# Mutations in an antibody Fv modeled against an FDX-ACB domain

A tryptophan on a β-strand marked the binding site on the FDX-ACB domain of mitochondrial phenylalanine–tRNA ligase from Dictyostelium discoideum. The binder was an antibody Fv. All structures and effects on binding described here were computed, and none was tested experimentally.

Target sequence: SKYPSCFKDVSFWLEDEENFHENKFYEFVRESCGDLVERVDLVDNFTNKKLNKTSHCYRIYYRSMDRNLTNEEIDILQFNLREKLENHLSVKLR

Starting heavy (VH) and light (VL) chains: VH: EVQLVESGGVLVKPGGSLKLSCAASGFTFSDYAMSWVRQTPEKRLEWVATILPSGRATYYTDDVKGRFTVSRDNARNNLFLQMSHLRSEDTGIYYCSRLNDDEALEFWGRGTTLTVSS VL: DIQMTQSPTSLSVSVGETVTITCRISENLNTDVAWYQQKEGKSPQLLVYATDNLADGVPSRFSGSGSGTQYSLKINSLQSEDFGNYYCQHAYEFRFTFGGGTKVEIK

Structure prediction before any mutation:
């Protein structure tokens, strides 16, 4: 695409660590944002050993094939994604 | 006992550079996200930067992007803020803080004072 | 570009009165708010996190509430040690925004 990409991060605690896989998050992002998602990277993964909780932080790169995306549009996409995330993947937003 | 001790604040001329440090003790430093927050002379609190536990992900308020870099040394329990192209509006008390699970600033250091003036 | 509007800017009150401080967020982000107290010459201290959870050691006369774009900190039966500055804080995607502060001082 000739239009620039931008990224936003999302981080959450895993509530069902044994059944969570990175590909499930990728699939959720694609279903929510469709063709606007260029790629998704895991950028932080750590475990709080005292609480036995694991946190993942993902970076979502957005790009359009036919126009520039505004900050406002990306903010709306990110908000809608976050609204649905906890119900879809058994996670708790940070 | 959690302790956060900032250092490095001094008087600097506009355009100058400075590195602030925060020494952490009393907890497993590498398990926690950390933030820098500054307080202006008018007593406003302004978030400056956040760094996630591994140090790979960093976030900045818009007016410091390109001028400030937050980093951490998890082996030595230190948090840093490298600042360049300092402006008078960067003047204030700089606090480091440890975030809790809900992204609240649970523990604050004592602060270190930066003055940017001719 | 998230803005937090904290009101009032200052309060002059007597010990024993009930105080309410409010914060309005410029957009509904469906997230939580934290509250901090700062006494003269000291660092800020966390009072409330996740909108309505008291931090350890905070007296039960403090309470937080709110949702959407409007959040409040309430101090029931204010004590002499409660005078100082209060700040709200919002976090979204690792970006933090503070309210402008409320000075609570003796009448």
């Amino acid at each position: 695409s000739k239009y620039p990409s931008c990224f936003k991060d999302v981080s959450f605690w895993l509530e069902d660590e044994e059944n969570f896989h990175e590909n499930k998050f990728y699939e959720f992002v694609r279903e929510s944002c469709g063709d606007l998602v260029e790629r998704v990277d895991l950028v932080d993964n750590f475990t709080n050993k005292k609480l036995n909780k694991t946190s993942h932080c993902y970076r979502i790169y957005y790009r359009s094939m036919d126009r520039n995306l505004t900050n406002e549009e990306i903010d709306i996409l990110q908000f809608n994604l976050r609204e649905k995330l906890e119900n879809h993947l058994s996670v708790k937003l940070r | 006992e959690v302790q956060l001790v900032e250092s490095g604040g001094v008087l600097v001329k506009p355009g100058g550079s400075l590195k602030l440090s925060c020494a952490a003790s009393g907890f497993t430093f590498s398990d926690y996200a950390m933030s820098w927050v500054r307080q202006t002379p008018e007593k406003r609190l302004e978030w400056v930067a956040t760094i996630l536990p591994s140090g790979r992900a960093t976030y900045y308020t818009d007016d410091v992007k390109g001028r400030f870099t937050v980093s951490r040394d998890n082996a030595r329990n230190n948090l840093f803020l490298q600042m360049s192209h300092l402006r008078s509006e960067d003047t204030g008390i700089y606090y480091c803080s440890r975030l809790n699970d809900d992204e609240a600033l649970e523990f604050w250091g004592r602060g270190t004072t930066l003055t940017v003036s001719s | 570009d998230i803005q937090m509007t904290q009101s009032p800017t200052s309060l002059s009150v007597s010990v024993g009165e009930t105080v309410t401080i409010t914060c309005r967020i410029s957009e509904n982000l469906n997230t939580d708010v934290a509250w901090y107290q700062q006494k003269e010459g000291k660092s800020p201290q966390l009072l409330v996190y996740a909108t309505d959870n008291l931090a350890d050691g905070v007296p039960s006369r403090f309470s937080g509430s709110g949702s959407g774009t409007q959040y409040s900190l309430k101090i029931n039966s204010l004590q002499s040690e409660d005078f100082g500055n209060y700040y709200c804080q919002h976090a979204y995607e690792f970006r933090f925004t503070f309210g402008g502060g409320t000075k609570v001082e003796i009448k």

Numbering ran sequentially along each chain. Binder residues are marked heavy or light, and all others belong to the target. Each candidate was built from, and compared with, the best design so far, called the working design.

## Light tyrosine 92 to phenylalanine and glutamate 93 to serine

In CDR-L3, light Tyr92 and Glu93 both lay against Arg82, and the glutamate also hydrogen-bonded to Gln78. Predicted binding deteriorated after these mutations. No reliable pose emerged, possibly because a hydroxyl and a negative charge had been removed beside the arginine.

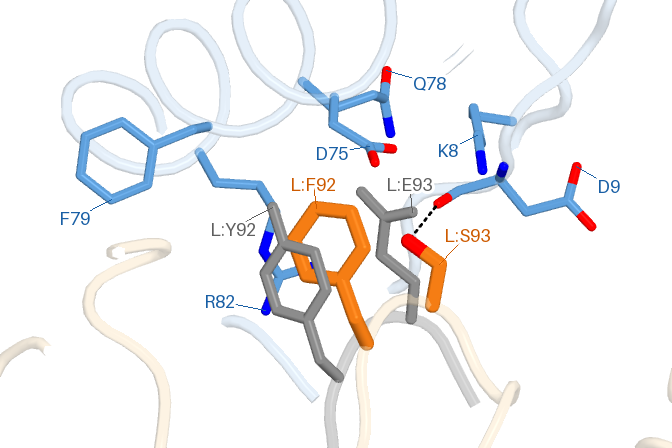
Light tyrosine 92 to phenylalanine and glutamate 93 to serine near Gln78 and Arg82, with old side chains gray, new ones orange and target residues blue. These views use one predicted model apiece and draw its polar contacts as dashes; the text goes by what most predictions agree on, which may be fewer bonds.

## Heavy glycine 55 to alanine and alanine 57 to proline, light leucine 29 to phenylalanine

Heavy Gly55 and Ala57, in CDR-H2, grazed Asp44 and Val43 respectively, while light Leu29 brushed Phe79. This candidate was expected to be a poorer binder than the working design. Its placement was uncertain, and losing glycine while adding proline may have strained the loop.

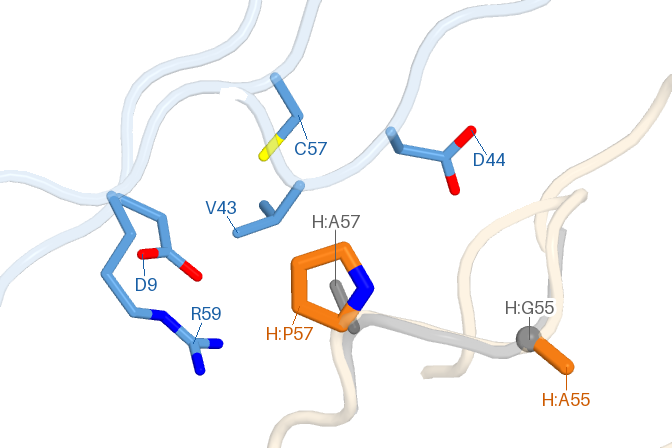
Heavy glycine 55 to alanine and alanine 57 to proline near Val43 and Asp44, overlaid on the earlier pose.

## Heavy asparagine 100 to serine and aspartate 101 to glycine, light tyrosine 92 to asparagine

In CDR-H3, heavy Asn100 had no lasting contact, whereas heavy Asp101 rested on Trp13 and formed a salt bridge with Lys53. Light Tyr92 lay against Arg82. The combination was predicted to be unfavorable for binding. The pose was unresolved, perhaps partly because glycine could replace neither of the aspartate's roles.

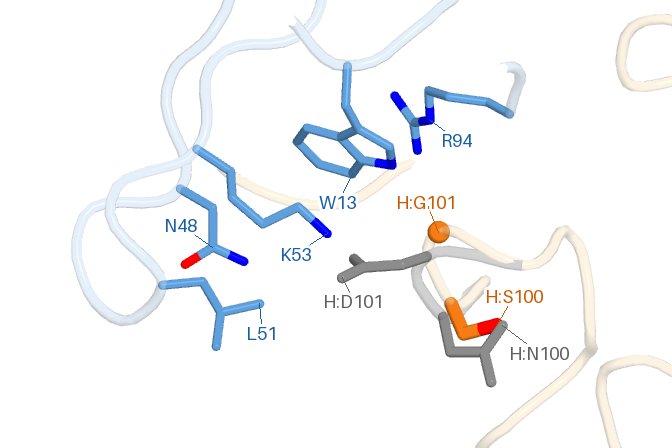
Heavy asparagine 100 to serine and aspartate 101 to glycine near Trp13 and Lys53, overlaid on the earlier pose.

## Heavy arginine 56 to phenylalanine, light tyrosine 92 to glutamate

Heavy Arg56 only skimmed Val43, while light Tyr92 packed against Arg82. The modeled complex bearing both mutations was likely looser than with the working design. Without a dependable pose, neither mutation could be singled out as the cause.

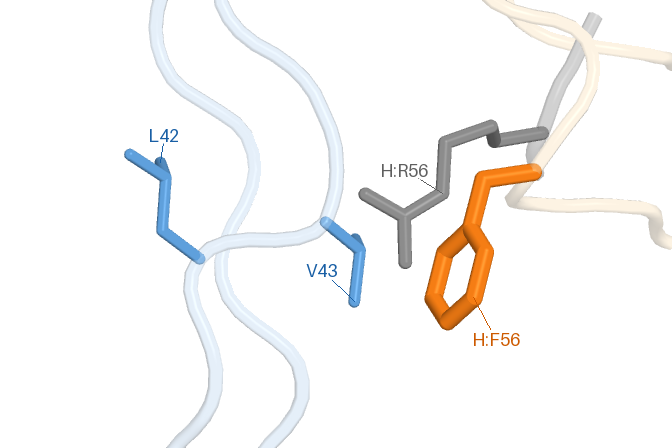
Heavy arginine 56 to phenylalanine beside Leu42 and Val43.

## Heavy tyrosine 32 to glutamine, light leucine 29 to methionine

Heavy Tyr32 and light Leu29 made marginal contact with Asn48 and Phe79 respectively. The computed binding outlook was neutral. Both replacements kept those faint contacts, suggesting that these positions contributed little. The candidate was not retained.

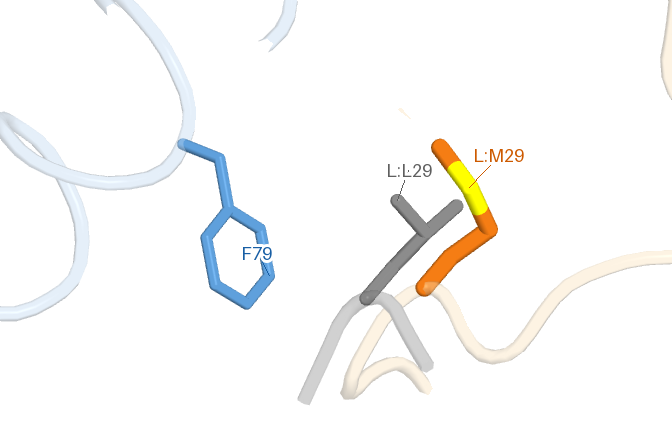
Light leucine 29 to methionine beside Phe79.

## Heavy proline 53 to valine, light glutamate 93 to tyrosine

Heavy Pro53 sat against Phe46, and light Glu93 engaged Gln78 and Arg82. Modeled binding deteriorated after this pair of mutations. The binder could not be placed reliably, and losing the acid beside Arg82 was one plausible cause.

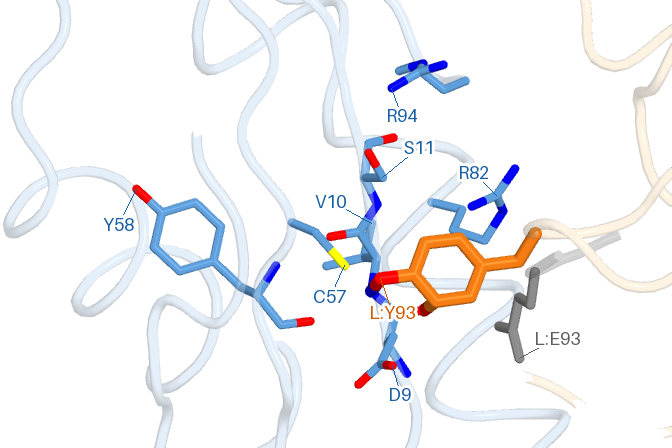
Light glutamate 93 to tyrosine near Ser11, Arg82 and Arg94.

## Heavy aspartate 31 to threonine, light tyrosine 92 to asparagine

Heavy Asp31, in CDR-H1, lay at the fringe of Phe46, Thr47 and Lys49, while light Tyr92 met Arg82. The candidate was predicted to be a poorer binder than the working design. No clear pose was obtained, though short, neutral asparagine may have been a poor partner for the arginine.

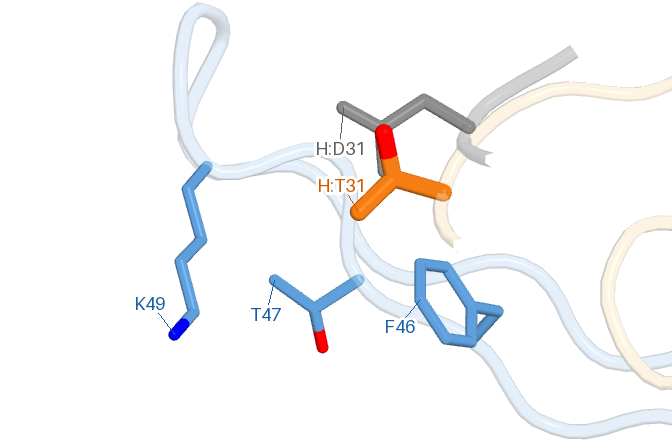
Heavy aspartate 31 to threonine near Phe46, Thr47 and Lys49.

## Heavy serine 54 to threonine and tyrosine 59 to phenylalanine

Heavy Ser54 hydrogen-bonded to Asp44 through both side chain and backbone, and heavy Tyr59 packed against and hydrogen-bonded to Asp9. These conservative mutations were computed to be unfavorable. The pose became uncertain, perhaps because threonine's methyl group disturbed the fit at Asp44 or because phenylalanine lacked a hydroxyl.

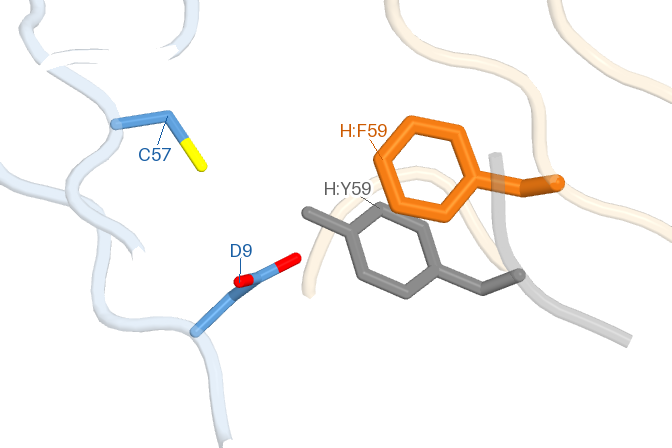
Heavy tyrosine 59 to phenylalanine near Asp9 and Cys57.

## Heavy serine 54 to glycine and alanine 57 to leucine

Heavy Ser54 held Asp44 by hydrogen bonds, while heavy Ala57 scarcely reached Val43. The resulting complex was expected to be looser. It had no trustworthy pose. Together with the threonine candidate, this suggested that Asp44 suited a small, unbranched hydroxyl side chain, although neither candidate isolated that effect.

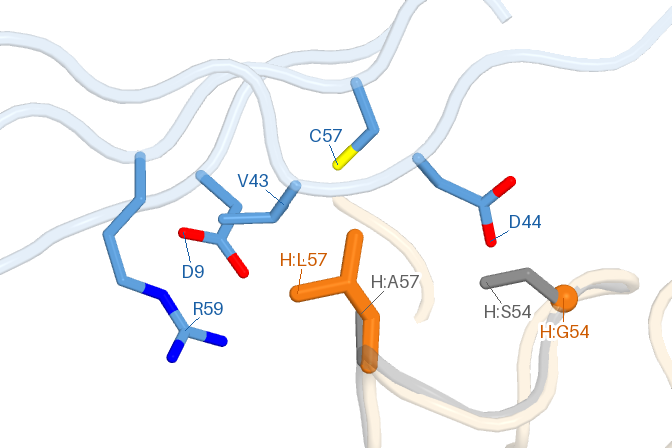
Heavy serine 54 to glycine and alanine 57 to leucine near Val43 and Asp44, overlaid on the earlier pose.

## Heavy arginine 56 to aspartate, light tyrosine 92 to tryptophan and glutamate 93 to tyrosine

Heavy Arg56 brushed Val43, light Tyr92 and Glu93 both contacted Arg82, and the glutamate also bonded to Gln78. The predicted outlook for binding was negative. No convincing pose emerged, as with every earlier candidate that gave up light Glu93.

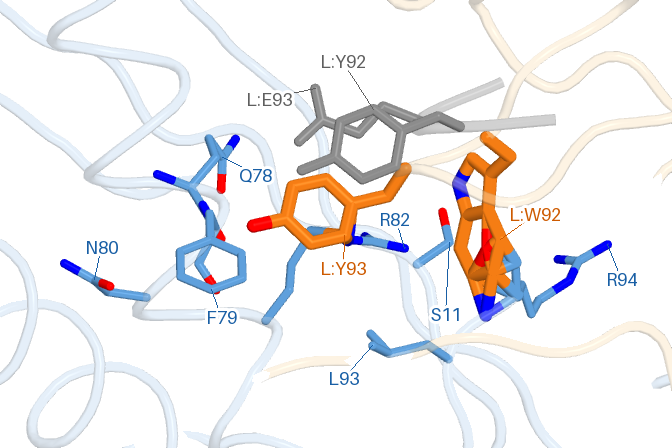
Light tyrosine 92 to tryptophan and glutamate 93 to tyrosine near Gln78, Phe79 and Arg82.

## Heavy aspartate 31 to proline and glycine 55 to lysine

Heavy Asp31 lightly touched Phe46, Thr47 and Lys49, and heavy Gly55 grazed Asp44. Computed binding deteriorated after the two mutations. The pose was indeterminate, and such slight original contacts did not explain the loss. Altered loop conformations remained a possibility.

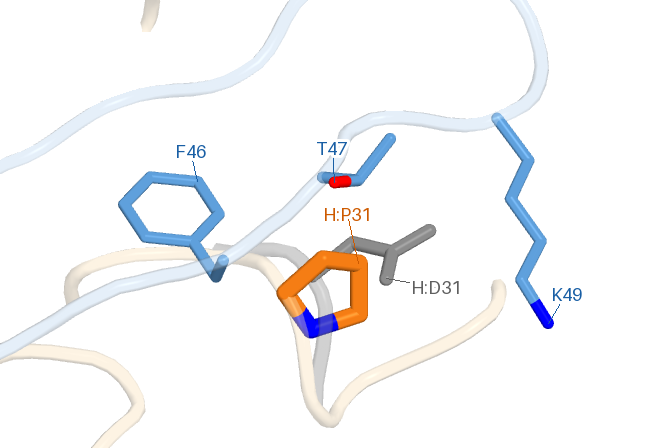
Heavy aspartate 31 to proline near Phe46, Thr47 and Lys49, overlaid on the earlier pose.

## Heavy glutamate 103 to aspartate, light aspartate 32 to glutamate

Heavy Glu103, in CDR-H3, packed against Arg94, while light Asp32 had no persistent contact. This candidate was expected to be a far better binder and became the working design.

Heavy Asp103 formed a salt bridge with Arg94, whereas light Glu32 still made no stable contact. Heavy Arg56 also settled onto Val43, and heavy Asp101 gained a backbone hydrogen bond to Trp13. The shorter acid probably positioned its carboxylate better against the arginine, although the mutations were not tested separately.

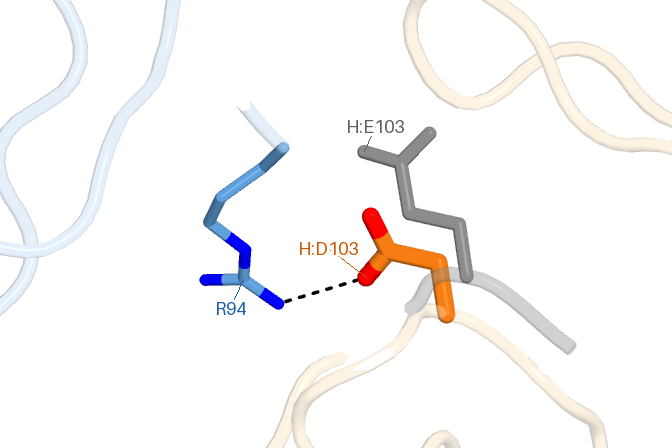
Heavy glutamate 103 to aspartate beside Arg94.

## Heavy leucine 52 to proline, proline 53 to tyrosine and arginine 56 to methionine

Heavy Leu52 packed against Asp44 and Cys57, heavy Pro53 against Phe46, and heavy Arg56 against Val43. Together, the mutations were predicted to be strongly favorable, and all were carried forward.

Heavy Tyr53 kept the Phe46 contact and reached Arg94, adding packing and a hydrogen bond. Heavy Pro52 and Met56 only grazed Asp44 and Val43 respectively. Elsewhere, heavy Asp31 moved against Phe46, and light Glu93 met Val10 and hydrogen-bonded to the Ser11 backbone. A ring spanning aromatic and basic neighbors plausibly helped, but so might a reshaped loop.

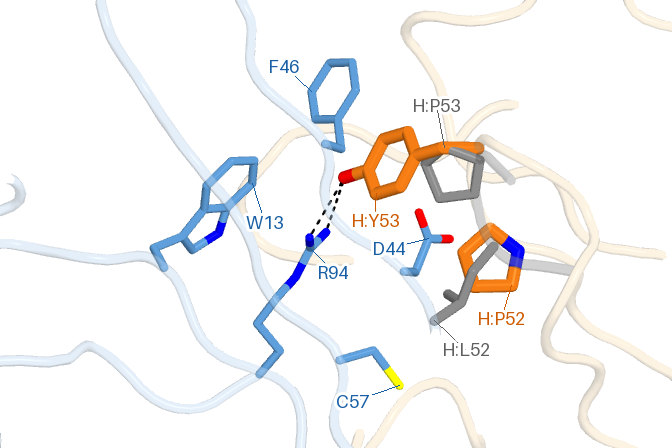
Heavy leucine 52 to proline and proline 53 to tyrosine near Asp44, Phe46, Cys57 and Arg94.

## Heavy aspartate 31, tyrosine 53 and aspartate 101, each to threonine

Heavy Asp31 and Tyr53 both contacted Phe46, the tyrosine also bonded to Arg94, and heavy Asp101 engaged Trp13 and Lys53. The complex was predicted to be far looser than with the working design. No credible pose remained, presumably because threonine offered neither the ring's reach nor the acids' charge.

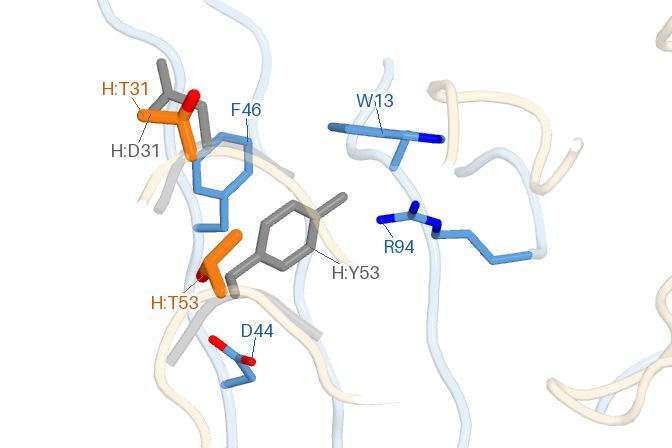
Heavy aspartate 31 and tyrosine 53 to threonine near Phe46 and Arg94, overlaid on the earlier pose.

## Heavy tyrosine 53 to proline and aspartate 101 to phenylalanine

Heavy Tyr53 bridged Phe46 and Arg94, while heavy Asp101 contacted Trp13 and paired with Lys53. The modeled binding outlook was strongly negative.

The restored proline touched Phe46 but not Arg94. Heavy Phe101 kept the backbone bond to Trp13 and packed against Trp13, Leu51 and Lys53, and heavy Asp31 gained a hydrogen bond to Asn48. These additions apparently could not offset losing the Arg94 contact and the Lys53 salt bridge.

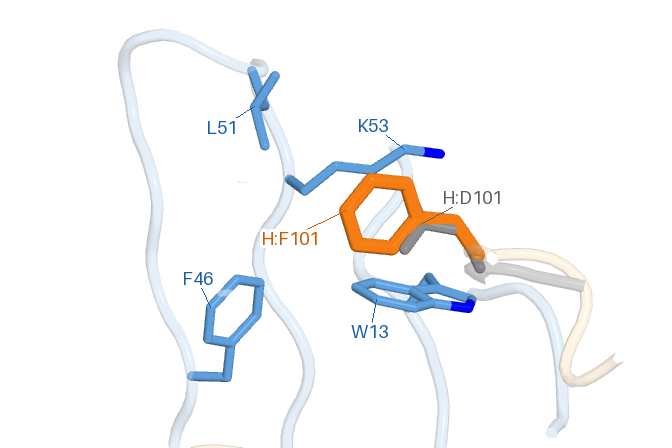
Heavy aspartate 101 to phenylalanine near Trp13, Leu51 and Lys53.

## Light threonine 31 to valine and tyrosine 92 to glutamate

Light Thr31 had no regular contact, and light Tyr92 by now both packed against and hydrogen-bonded to Arg82. Predicted binding improved after these mutations, and both were kept.

Light Glu92 preserved the packing and formed a salt bridge with Arg82, while light Val31 made no steady contact. Heavy Met56 gained a backbone hydrogen bond to Arg59, and heavy Tyr59 lost its hydrogen bond to Asp9. Charge pairing was the likeliest benefit. Because the same glutamate had fared worse alongside heavy Phe56, its value probably depended on the accompanying residues.

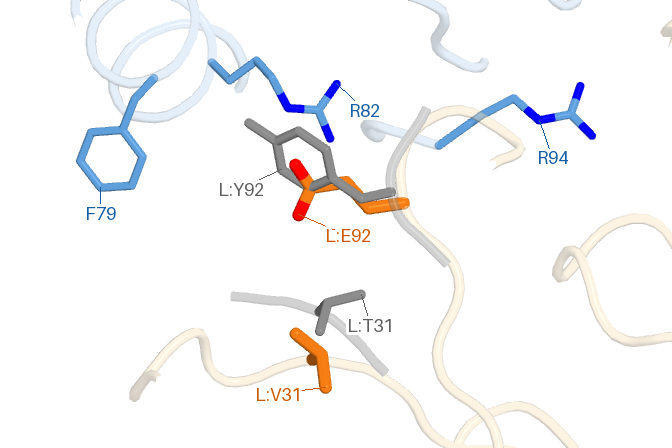
Light threonine 31 to valine and tyrosine 92 to glutamate near Phe79, Arg82 and Arg94.

## The final design and the preferences of the site

This last candidate was the best overall, with a confidently modeled interface and predicted binding far better than at the start. It carried the new heavy Pro52, Tyr53, Met56 and Asp103, and light Val31, Glu32 and Glu92.

Final sequences: VH: EVQLVESGGVLVKPGGSLKLSCAASGFTFSDYAMSWVRQTPEKRLEWVATIPYSGMATYYTDDVKGRFTVSRDNARNNLFLQMSHLRSEDTGIYYCSRLNDDDALEFWGRGTTLTVSS VL: DIQMTQSPTSLSVSVGETVTITCRISENLNVEVAWYQQKEGKSPQLLVYATDNLADGVPSRFSGSGSGTQYSLKINSLQSEDFGNYYCQHAEEFRFTFGGGTKVEIK

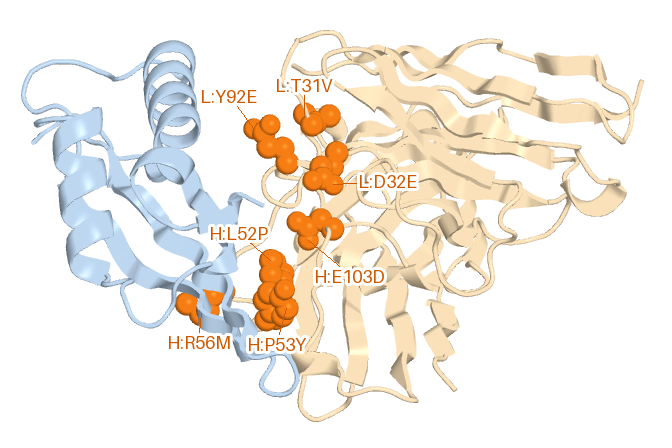
The final complex, with the target pale blue, the binder pale orange and side chains that differ from the start as orange spheres.

The predictions favored acids facing the target's basic residues. In the final model, heavy Asp103 paired with Arg94, light Glu92 and Glu93 with Arg82, and light Glu32 with the target's Lys92. Light Glu93 also hydrogen-bonded to Ser11 and the Arg94 backbone, while light Phe94 packed against those same residues.

Across the strands, the models favored a hydroxyl-bearing ring at heavy 53 to span Phe46 and Arg94, serine at heavy 54 for Asp44, and aspartate at heavy 101 against Trp13, although its Lys53 salt bridge was absent from the final model. Heavy Asp31, Met56 and Tyr59 added packing against Phe46, Val43 and Asp9 respectively.

The predictions argued against removing the acids at light 93 or heavy 101, shortening heavy Tyr53, or replacing heavy Asp31, Ser54, Gly55 or Ala57. Since every candidate combined mutations, these preferences were inferred from groups of changes and were not established for any single position.